Mutating an antibody Fv against a bacterial acyl carrier protein

Our target was an acyl carrier protein from Bacteroidales, a member of the family of small proteins that ferry growing fatty acid chains between enzymes. The site in question spanned helices and their neighbouring loops.

The target sequence was: MTREDIIAKVNSLLAEEFEIEESEFAPDANLKDTLQLDSINLVDLIALVQFNYKVTIPVEDLKKIQTFDNLYDYIFEHQAA

The starting antibody was: VH: QVQLVQSGAEVKKPGSSVKVSCKASGGSSFLEEFSWVRQAPGQGLEWMGWIFSLLDSTNYAQKFQGRVIITADESSNTAYMELNSLKSEDTAVYYCAKLEFIRDEDGGITGVTGLEIWGQGTMVTVSS VL: DIVLTQTPLSLPVSLGDQASISCRSSQSFVDRRGETHLHWYLQKPGQSPKLLIYKVSNRASGVPDRFSGSGSGTDFTLKISRVEAEDLGVYFCSQLLDNGIVTFGAGTKLELK

Backbone model:
């Protein structure tokens, strides 16, 4: 998928899952604050991404994923398995 | 094996503060959620709050809101609990405990456990 | 306030007995993955609590299969098929709720008659 396709799909998935308008998903916005993440719904986020994009997000990589742009970049870079 | 080692027992006067440390060793990651749980003599377990360092997030039980501060230093794998304005009713054993991420074969996160790893406890005595 | 009510508060047994401990929550919470974060702990005298069962029915590492958990909604049960001396102590249920708050039940003391 192109980066643009990733953005469109992931934003749609997250908006539906977390019941938040896509207009709140600025590329430099913090994922934690925008999605109001806690330990349970962080697992929901990770599971959603892993399933829909066939990627693996190990615990060690989670600190790399702070903003929406970080998430899009991570998916784009790891999807080519 | 992950181990949680807490700082030693403390005797405090009413109105003072205490800061208990909890050092994690032997684990693959210090990114999971840490809770602080206390137990007054002869009483049950009382959850005080948690810190989730990965998300820079804390949550406190309403009873302790405004008196407790939970922090973590990832570089030293140490969590801290500070309880201010101590009263005799704060005399208790204070435990740190952490949950674990459940991982699949590729290391991907699939869930969380309960409070799986517990420290040995720290006795804090508040007396005049 | 969210309350976990454990019954009984004291459970005298003979070794080899079956034991059953109830935990009732004043609030139900099931996460988006369909899971309930209801856990059971054992605290032996002078020791830290130990996780026995997580998320209703999953045995923690090293926990014998004589321990089983069950339940749904607001009603949960811990069973011990044959009580051994090492099982004596205080059992606590605990629940993570939708607002991120953790609560503990008051405990059930499993003790010899």
């Amino acid at each position: 998928m192109t980066r643009e396709d990733i953005i469109a799909k992931v934003n749609s998935l997250l908006a539906e899952e977390f019941e938040i308008e896509e207009s709140e998903f600025a590329p430099d916005a913090n994922l934690k604050d925008t999605l109001q993440l806690d330990s349970i719904n962080l697992v929901d986020l990770i599971a959603l991404v892993q399933f829909n994009y066939k990627v693996t997000i190990p615990v060690e990589d989670l600190k790399k994923i702070q903003t929406f742009d970080n998430l899009y970049d991570y998916i784009f870079e790891h999807q080519a398995a | 094996q992950v181990q949680l080692v807490q700082s030693g027992a403390e005797v405090k006067k009413p109105g003072s503060s205490v800061k208990v440390s909890c050092k994690a060793s032997g684990g693959s990651s210090f990114l999971e959620e840490f809770s602080w749980v206390r137990q007054a003599p002869g009483q049950g377990l009382e959850w005080m709050g948690w810190i989730f360092s990965l998300l820079d997030s804390t949550n406190y039980a309403q009873k302790f809101q405004g008196r407790v501060i939970i922090t973590a230093d990832e570089s030293s794998n140490t969590a801290y609990m500070e309880l201010n304005s101590l009263k005799s009713e704060d005399t208790a054993v204070y435990y740190c405990a952490k949950l674990e991420f459940i991982r699949d074969e590729d290391g991907g996160i699939t869930g969380v456990t309960g409070l799986e790893i517990w420290g040995q406890g720290t006795m804090v005595t508040v007396s005049s | 306030d969210i309350v976990l009510t454990q019954t009984p508060l004291s459970l005298p047994v003979s070794l080899g007995d079956q034991a059953s401990i109830s935990c009732r929550s004043s609030q139900s919470f099931v996460d988006r993955r369909g899971e309930t974060h209801l856990h059971w702990y054992l605290q032996k005298p002078g020791q830290s609590p130990k996780l026995l069962i997580y998320k209703v029915s999953n045995r923690a590492s090293g926990v014998p299969d004589r321990f089983s958990g069950s339940g749904s909604g607001t009603d949960f049960t811990l069973k011990i098929s044959r009580v051994e001396a090492e099982d004596l102590g205080v059992y606590f249920c605990s629940q993570l709720l939708d607002n991120g708050i953790v609560t503990f039940g008051a405990g059930t003391k499993l003790e010899l008659k």

Numbering runs sequentially along each chain. Antibody residues carry a VH or VL label, and unlabelled ones belong to the target. The site mixed acidic residues, including Glu17, Asp38, Asp44 and Glu60, with hydrophobic Ile40, Ile46 and Val59, polar Ser39, and basic Lys32 and Lys63.

Nobody measured binding here; every structure and outcome was computed. In each round, a script mutated the best design so far, which I will call the parent sequence.

In round one, when VL Gly100 to Asp was introduced in CDR-L3, predicted binding improved. The glycine had made no lasting contact. The aspartate lay against Asp38 and Ser39 and hydrogen bonded to Ser39's backbone and side chain, while VH Glu33 lost its own bond to that serine. The new bonds apparently outweighed the like charge of Asp38, and this became the parent sequence.

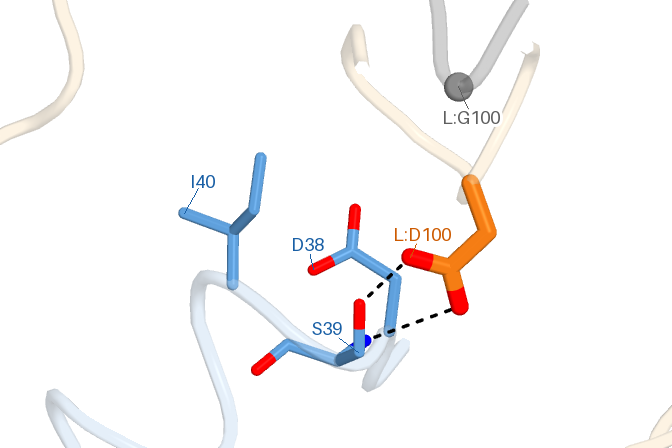
VL Gly100 to Asp beside Asp38, Ser39 and Ile40, with the old side chain gray, the new one orange and target residues blue. Dashes in these pictures mark polar contacts in a single prediction; the text counts only contacts that most of the models share.

Round two combined VH Asp56 to Glu, VL Arg33 to Lys, VL Leu97 to Phe and VL Asp98 to Met. This variant was expected to bind less tightly than the parent sequence. In CDR-L1, the arginine had rested on Val43 and formed a salt bridge with Asp44; the shorter lysine merely lay against Asp44. That may have mattered, although the other mutations, all at the interface's fringe, could share the blame.

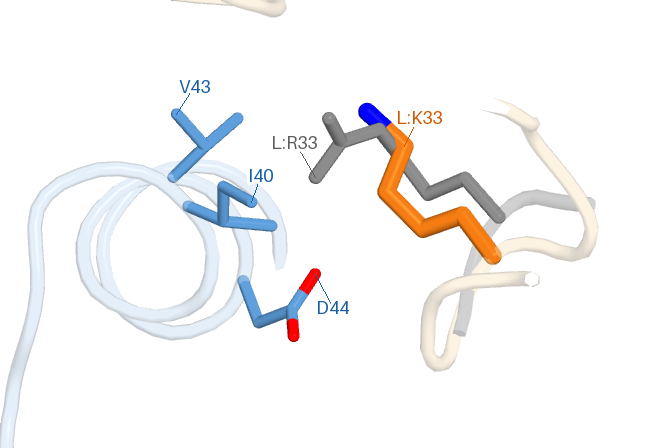
VL Arg33 to Lys near Ile40, Val43 and Asp44.

Round three brought VH Leu54 to Phe, VH Asp56 to Trp, VH Gly108 to Thr and VH Gly111 to Met. Once these were made, the modelled interaction was severely undermined. VH Leu54 had leaned on Lys63, and the others had grazed Lys32, Thr56 and Val43, respectively. Every replacement was larger, so crowding was plausible, but the variant could not be placed reliably enough to tell.

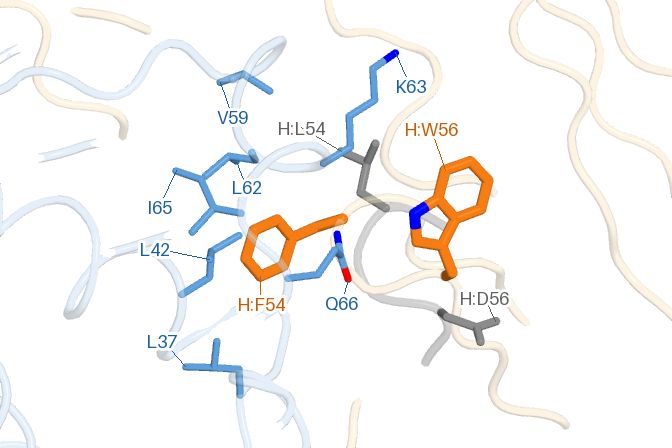
VH Leu54 to Phe and VH Asp56 to Trp, with Leu37, Val59, Leu62 and Lys63.

Round four made VH Glu32 to Asp, VH Thr110 to Val, VL Leu96 to Lys and VL Asn99 to Gly. Together they were predicted to leave the antibody less able to bind. VL Lys96 kept the leucine's contact with Ile40 and added a salt bridge to Asp38, while VL Gly99 retained a backbone hydrogen bond to Asp38. The VH positions remained peripheral. These contacts did not explain the decline.

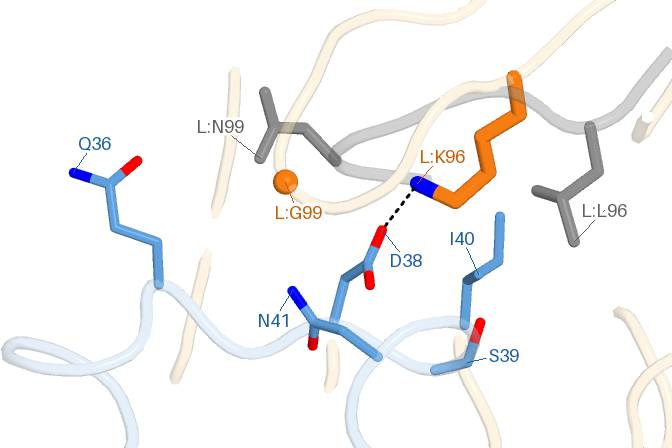
VL Leu96 to Lys and VL Asn99 to Gly near Asp38, Ser39 and Ile40.

In round five, when VH Glu33 to Gln, VH Arg103 to Tyr, VH Gly108 to Ala and VL Asp98 to Glu were introduced, computed binding improved. In CDR-H3, the tyrosine kept the arginine's contact with Val59 but gave up its salt bridge to Glu60. The alanine brushed Ile46, Ile57 and Pro58 as well as Thr56. VH Gln33 still only skimmed Ser39, VL Glu98 no longer held its charge close to Asp38, and VH Asp56 gained a salt bridge to Lys32. Less repulsion and a snugger fit may both have helped, but no mutation could be credited alone. All four were carried forward.

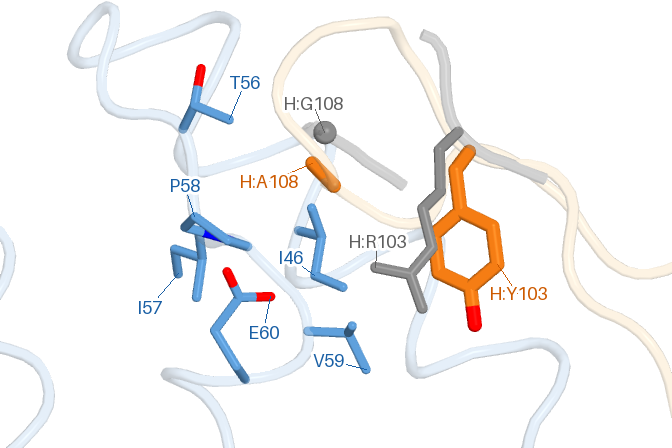
VH Gly108 to Ala and VH Arg103 to Tyr near Ile46, Thr56, Pro58, Val59 and Glu60.

Round six's variant, VH Ser29 to Leu, was expected to bind about as well as the parent sequence. Neither side chain at this CDR-H1 position stayed in touch with the target, so the added hydrophobic surface presumably had no partner. The parent sequence was retained.

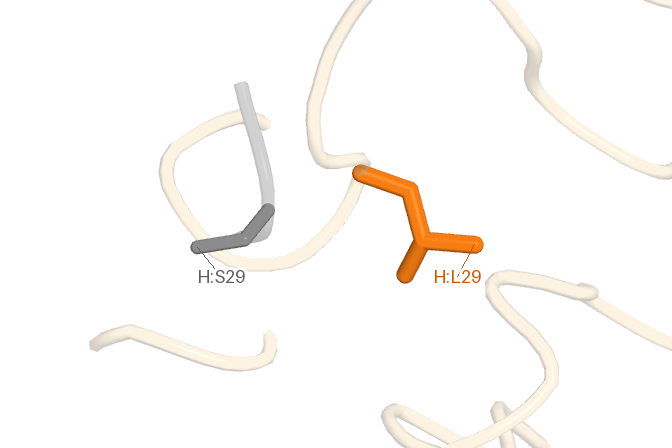
VH Ser29 to Leu, with the old antibody overlaid on the new pose and no target residue close enough to draw.

In round seven, once the reversion VL Asp100 to Gly was made, the predicted interaction was badly undermined. The aspartate's hydrogen bonds to Ser39 vanished, leaving only a glancing contact with Asp38. VH Gln33 picked up a bond to Ser39, but that was evidently a poor substitute.

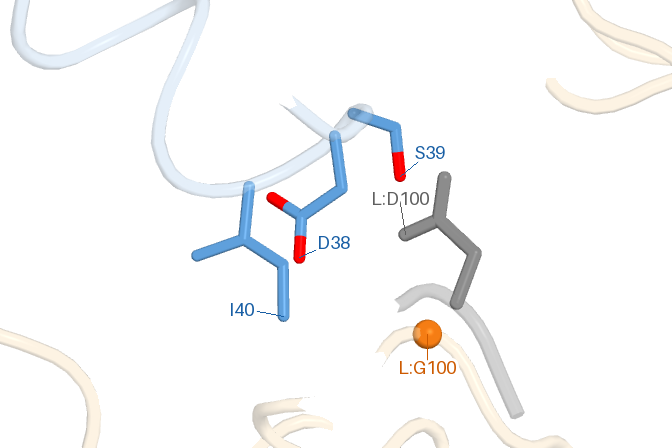
VL Asp100 to Gly beside Asp38, Ser39 and Ile40.

Round eight's VL Asn99 to Phe was predicted to leave the antibody about as able to bind, and was not adopted. The backbone hydrogen bond to Asp38 survived, as main-chain bonds often do. The ring reached Gln36, but VH Leu54 lost Lys63 and VH Asp56 lost its salt bridge, for no net gain.

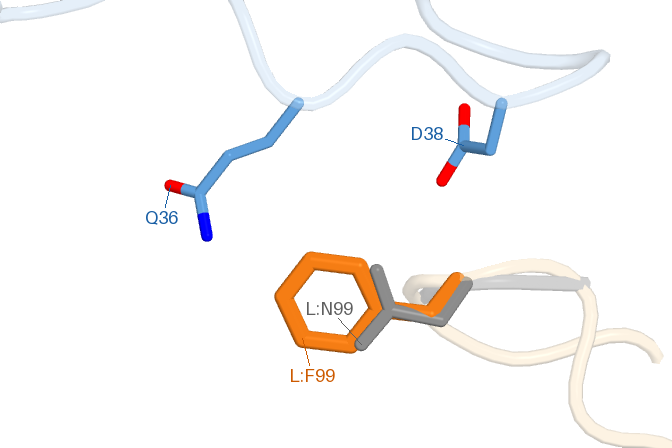
VL Asn99 to Phe beside Gln36 and Asp38.

In round nine, when VH Leu55 to Arg, VH Leu99 to Ser, VL Arg32 to Lys and VL Leu96 to Phe were introduced, modelled binding was greatly weakened. In CDR-H2, VH Leu55 had nestled against Lys32, Leu37 and Asp38; the arginine bonded to that loop's backbone and formed a salt bridge with Asp33. However, VL Lys32 lost the arginine's salt bridges to Glu17 and Glu19, and the backbone bond between VH Gly107 and Val59 disappeared. VL Phe96 still met Ile40, while VH Ser99 lost a faint contact with Ser39. The losses may have outweighed the gains, though no single cause was isolated.

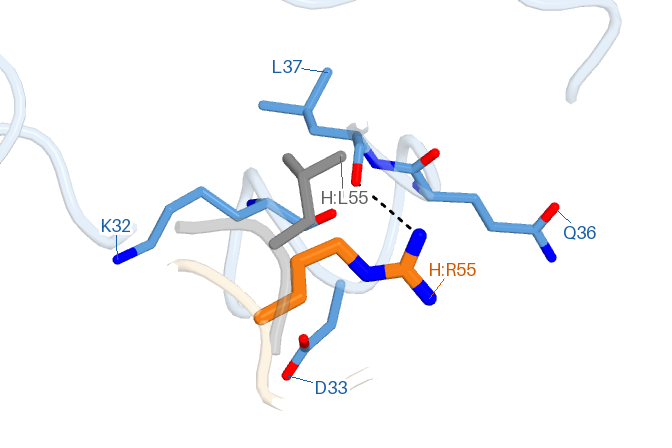
VH Leu55 to Arg near Lys32, Asp33, Gln36 and Leu37, with the old antibody overlaid on the new pose.

Round ten's variant, VL Asn99 to Ser, was expected to bind about as tightly as the parent sequence, which stayed in place. Serine kept the backbone hydrogen bond to Asp38, just as phenylalanine and glycine had. This position seemed to work through its main chain.

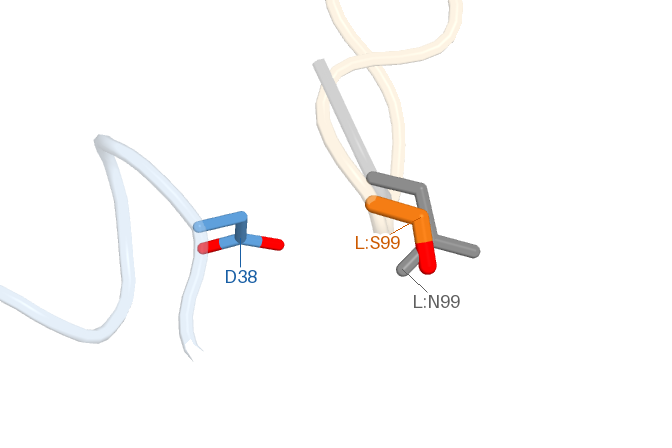
VL Asn99 to Ser beside Asp38.

In round eleven, once VL Leu96 to Glu was made, the computed interaction was undermined. The leucine had rested against Ile40, whereas glutamate found no stable contact, and VL Phe29 lost Ile40 too. A carboxylate was probably a poor neighbour for an isoleucine on an already acidic surface.

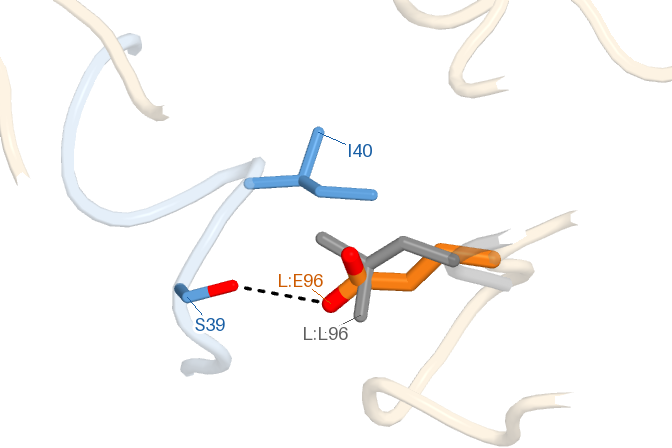
VL Leu96 to Glu near Ser39 and Ile40.

Round twelve's VH Ile109 to Arg was predicted to leave the antibody far less able to bind. The isoleucine had sat against Val59, and with arginine no dependable arrangement of the complex emerged. My inference is that a long, charged side chain did not suit this hydrophobic patch.

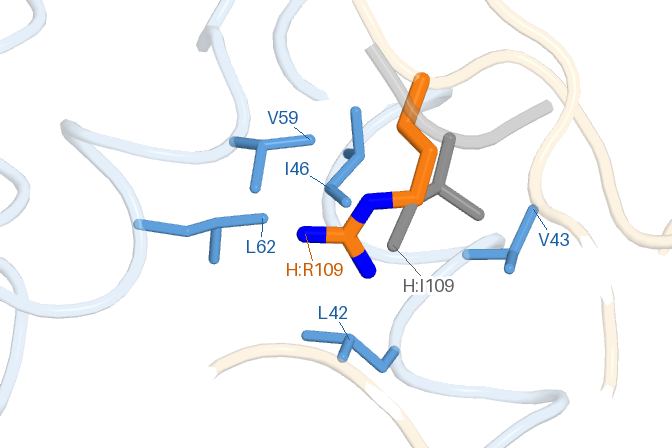
VH Ile109 to Arg among Leu42, Val43, Ile46, Val59 and Leu62.

In round thirteen, when VH Gly107 to Asn was introduced, predicted binding improved. The glycine had made a backbone-to-backbone hydrogen bond with Val59. Asparagine preserved it and added a hydrogen bond to Glu60, a natural partner for an amide. That probably explained the gain, which came despite the loss of VH Asp56's salt bridge. This became the parent sequence.

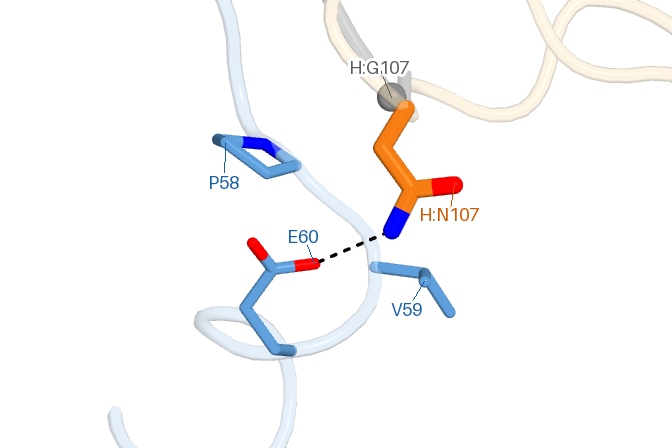
VH Gly107 to Asn beside Pro58, Val59 and Glu60.

Round fourteen combined VH Asp106 to Tyr, VH Ile109 to Leu, VL Arg32 to Tyr and VL Leu97 to Ile. The variant was expected to bind less tightly than the parent sequence. VH Leu109 kept Ile46 but traded Val59 for Leu42. VL Tyr32 lay against Glu17 and Asp44 without the arginine's hydrogen bond to Glu17's backbone. Either change could have hurt; VH Tyr106 still met Thr56, and VL Ile97 remained marginal.

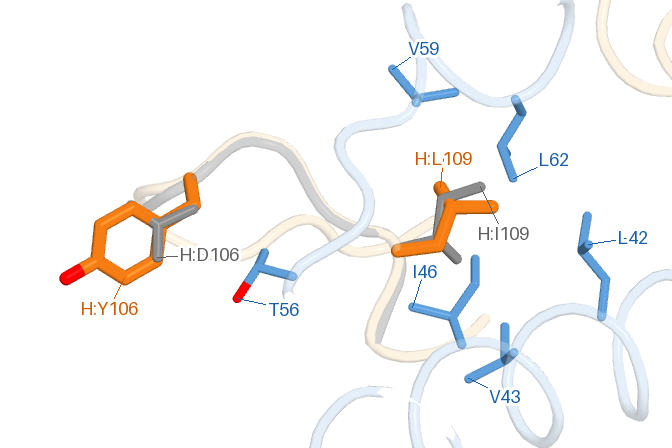
VH Ile109 to Leu and VH Asp106 to Tyr near Leu42, Ile46, Thr56 and Val59.

In round fifteen, once VL His37 to Tyr was made, the modelled interaction remained much as before. Both rings lay against Ile40, suggesting that either flat surface would serve. The parent sequence kept its histidine.

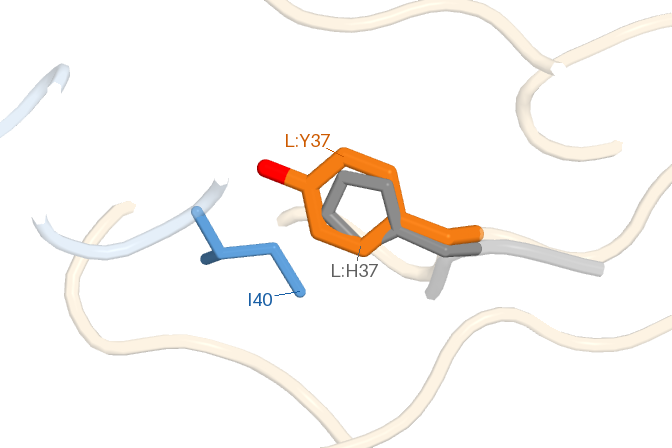
VL His37 to Tyr beside Ile40.

Round sixteen's VL Asp100 to Gln was predicted to leave the antibody less able to bind. Glutamine removed the like charge near Asp38, but only grazed that residue and lost the hydrogen bonds to Ser39. Polarity alone seemed insufficient without aspartate's short carboxylate.

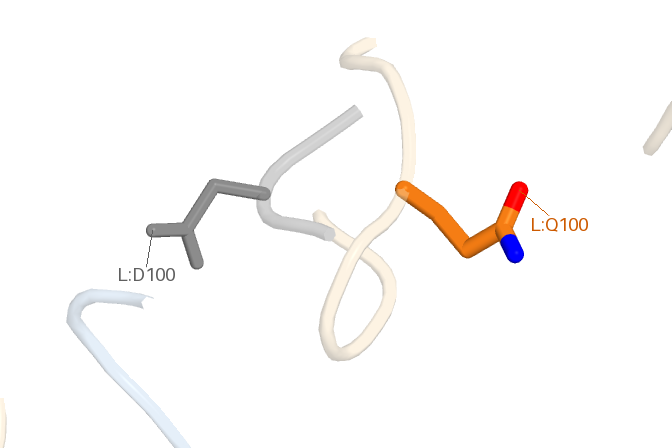
VL Asp100 to Gln, with the old antibody overlaid on the new pose and no target residue close enough to draw.

In round seventeen, when VH Asp56 to Asn was introduced, predicted binding was essentially unchanged, and the mutation was not kept. Both residues only skimmed Lys32. The salt bridge there had come and gone between rounds, and the charge appeared dispensable.

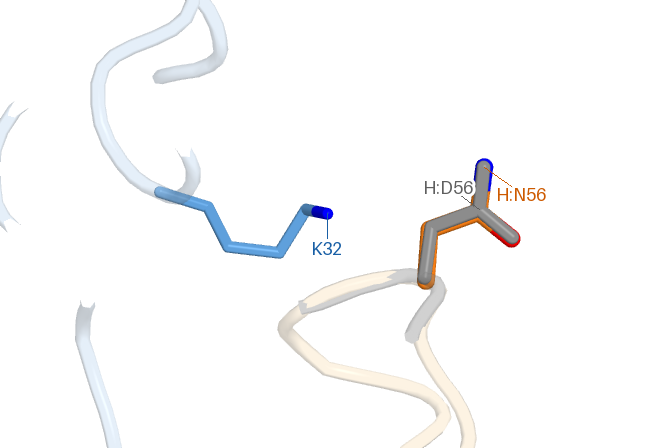
VH Asp56 to Asn beside Lys32.

The best design overall came from round thirteen. It carried VH Glu33 to Gln, VH Arg103 to Tyr, VH Gly107 to Asn, VH Gly108 to Ala, VL Asp98 to Glu and VL Gly100 to Asp. Its interface was confidently modelled, and it was predicted to bind far better than the starting antibody.

Its sequence was: VH: QVQLVQSGAEVKKPGSSVKVSCKASGGSSFLEQFSWVRQAPGQGLEWMGWIFSLLDSTNYAQKFQGRVIITADESSNTAYMELNSLKSEDTAVYYCAKLEFIYDEDNAITGVTGLEIWGQGTMVTVSS VL: DIVLTQTPLSLPVSLGDQASISCRSSQSFVDRRGETHLHWYLQKPGQSPKLLIYKVSNRASGVPDRFSGSGSGTDFTLKISRVEAEDLGVYFCSQLLENDIVTFGAGTKLELK

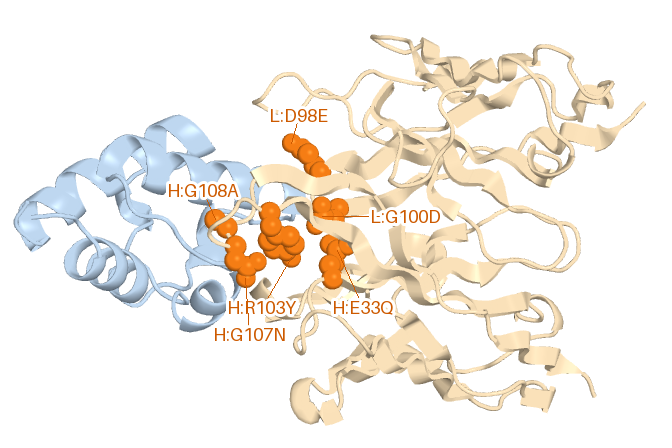
The final complex, with the target pale blue, the antibody pale orange and side chains differing from the start as orange spheres.

So what did this target want? The predictions favored an aspartate at VL 100 to hold Ser39, even beside Asp38, and an asparagine at VH 107 to engage both Val59's backbone and Glu60. They favored hydrophobic cover for Ile46 and Val59 from VH Ile109, and for Ile40 from VL Leu96 and a ring at VL 37. Less certainly, since these positions only changed alongside others, they favored arginines at VL 32 and 33 facing Glu17 and Asp44, leucine at VH 55 against Lys32 and Leu37, and tyrosine at VH 103 against Val59.

VH 29 and VL 99 tolerated substitution, and VH 56 could do without its charge. The predictions argued against replacing VL Asp100, putting charge at VH 109 or VL 96, and enlarging several CDR-H2 and CDR-H3 residues at once. An extra salt bridge was no guarantee of a better design.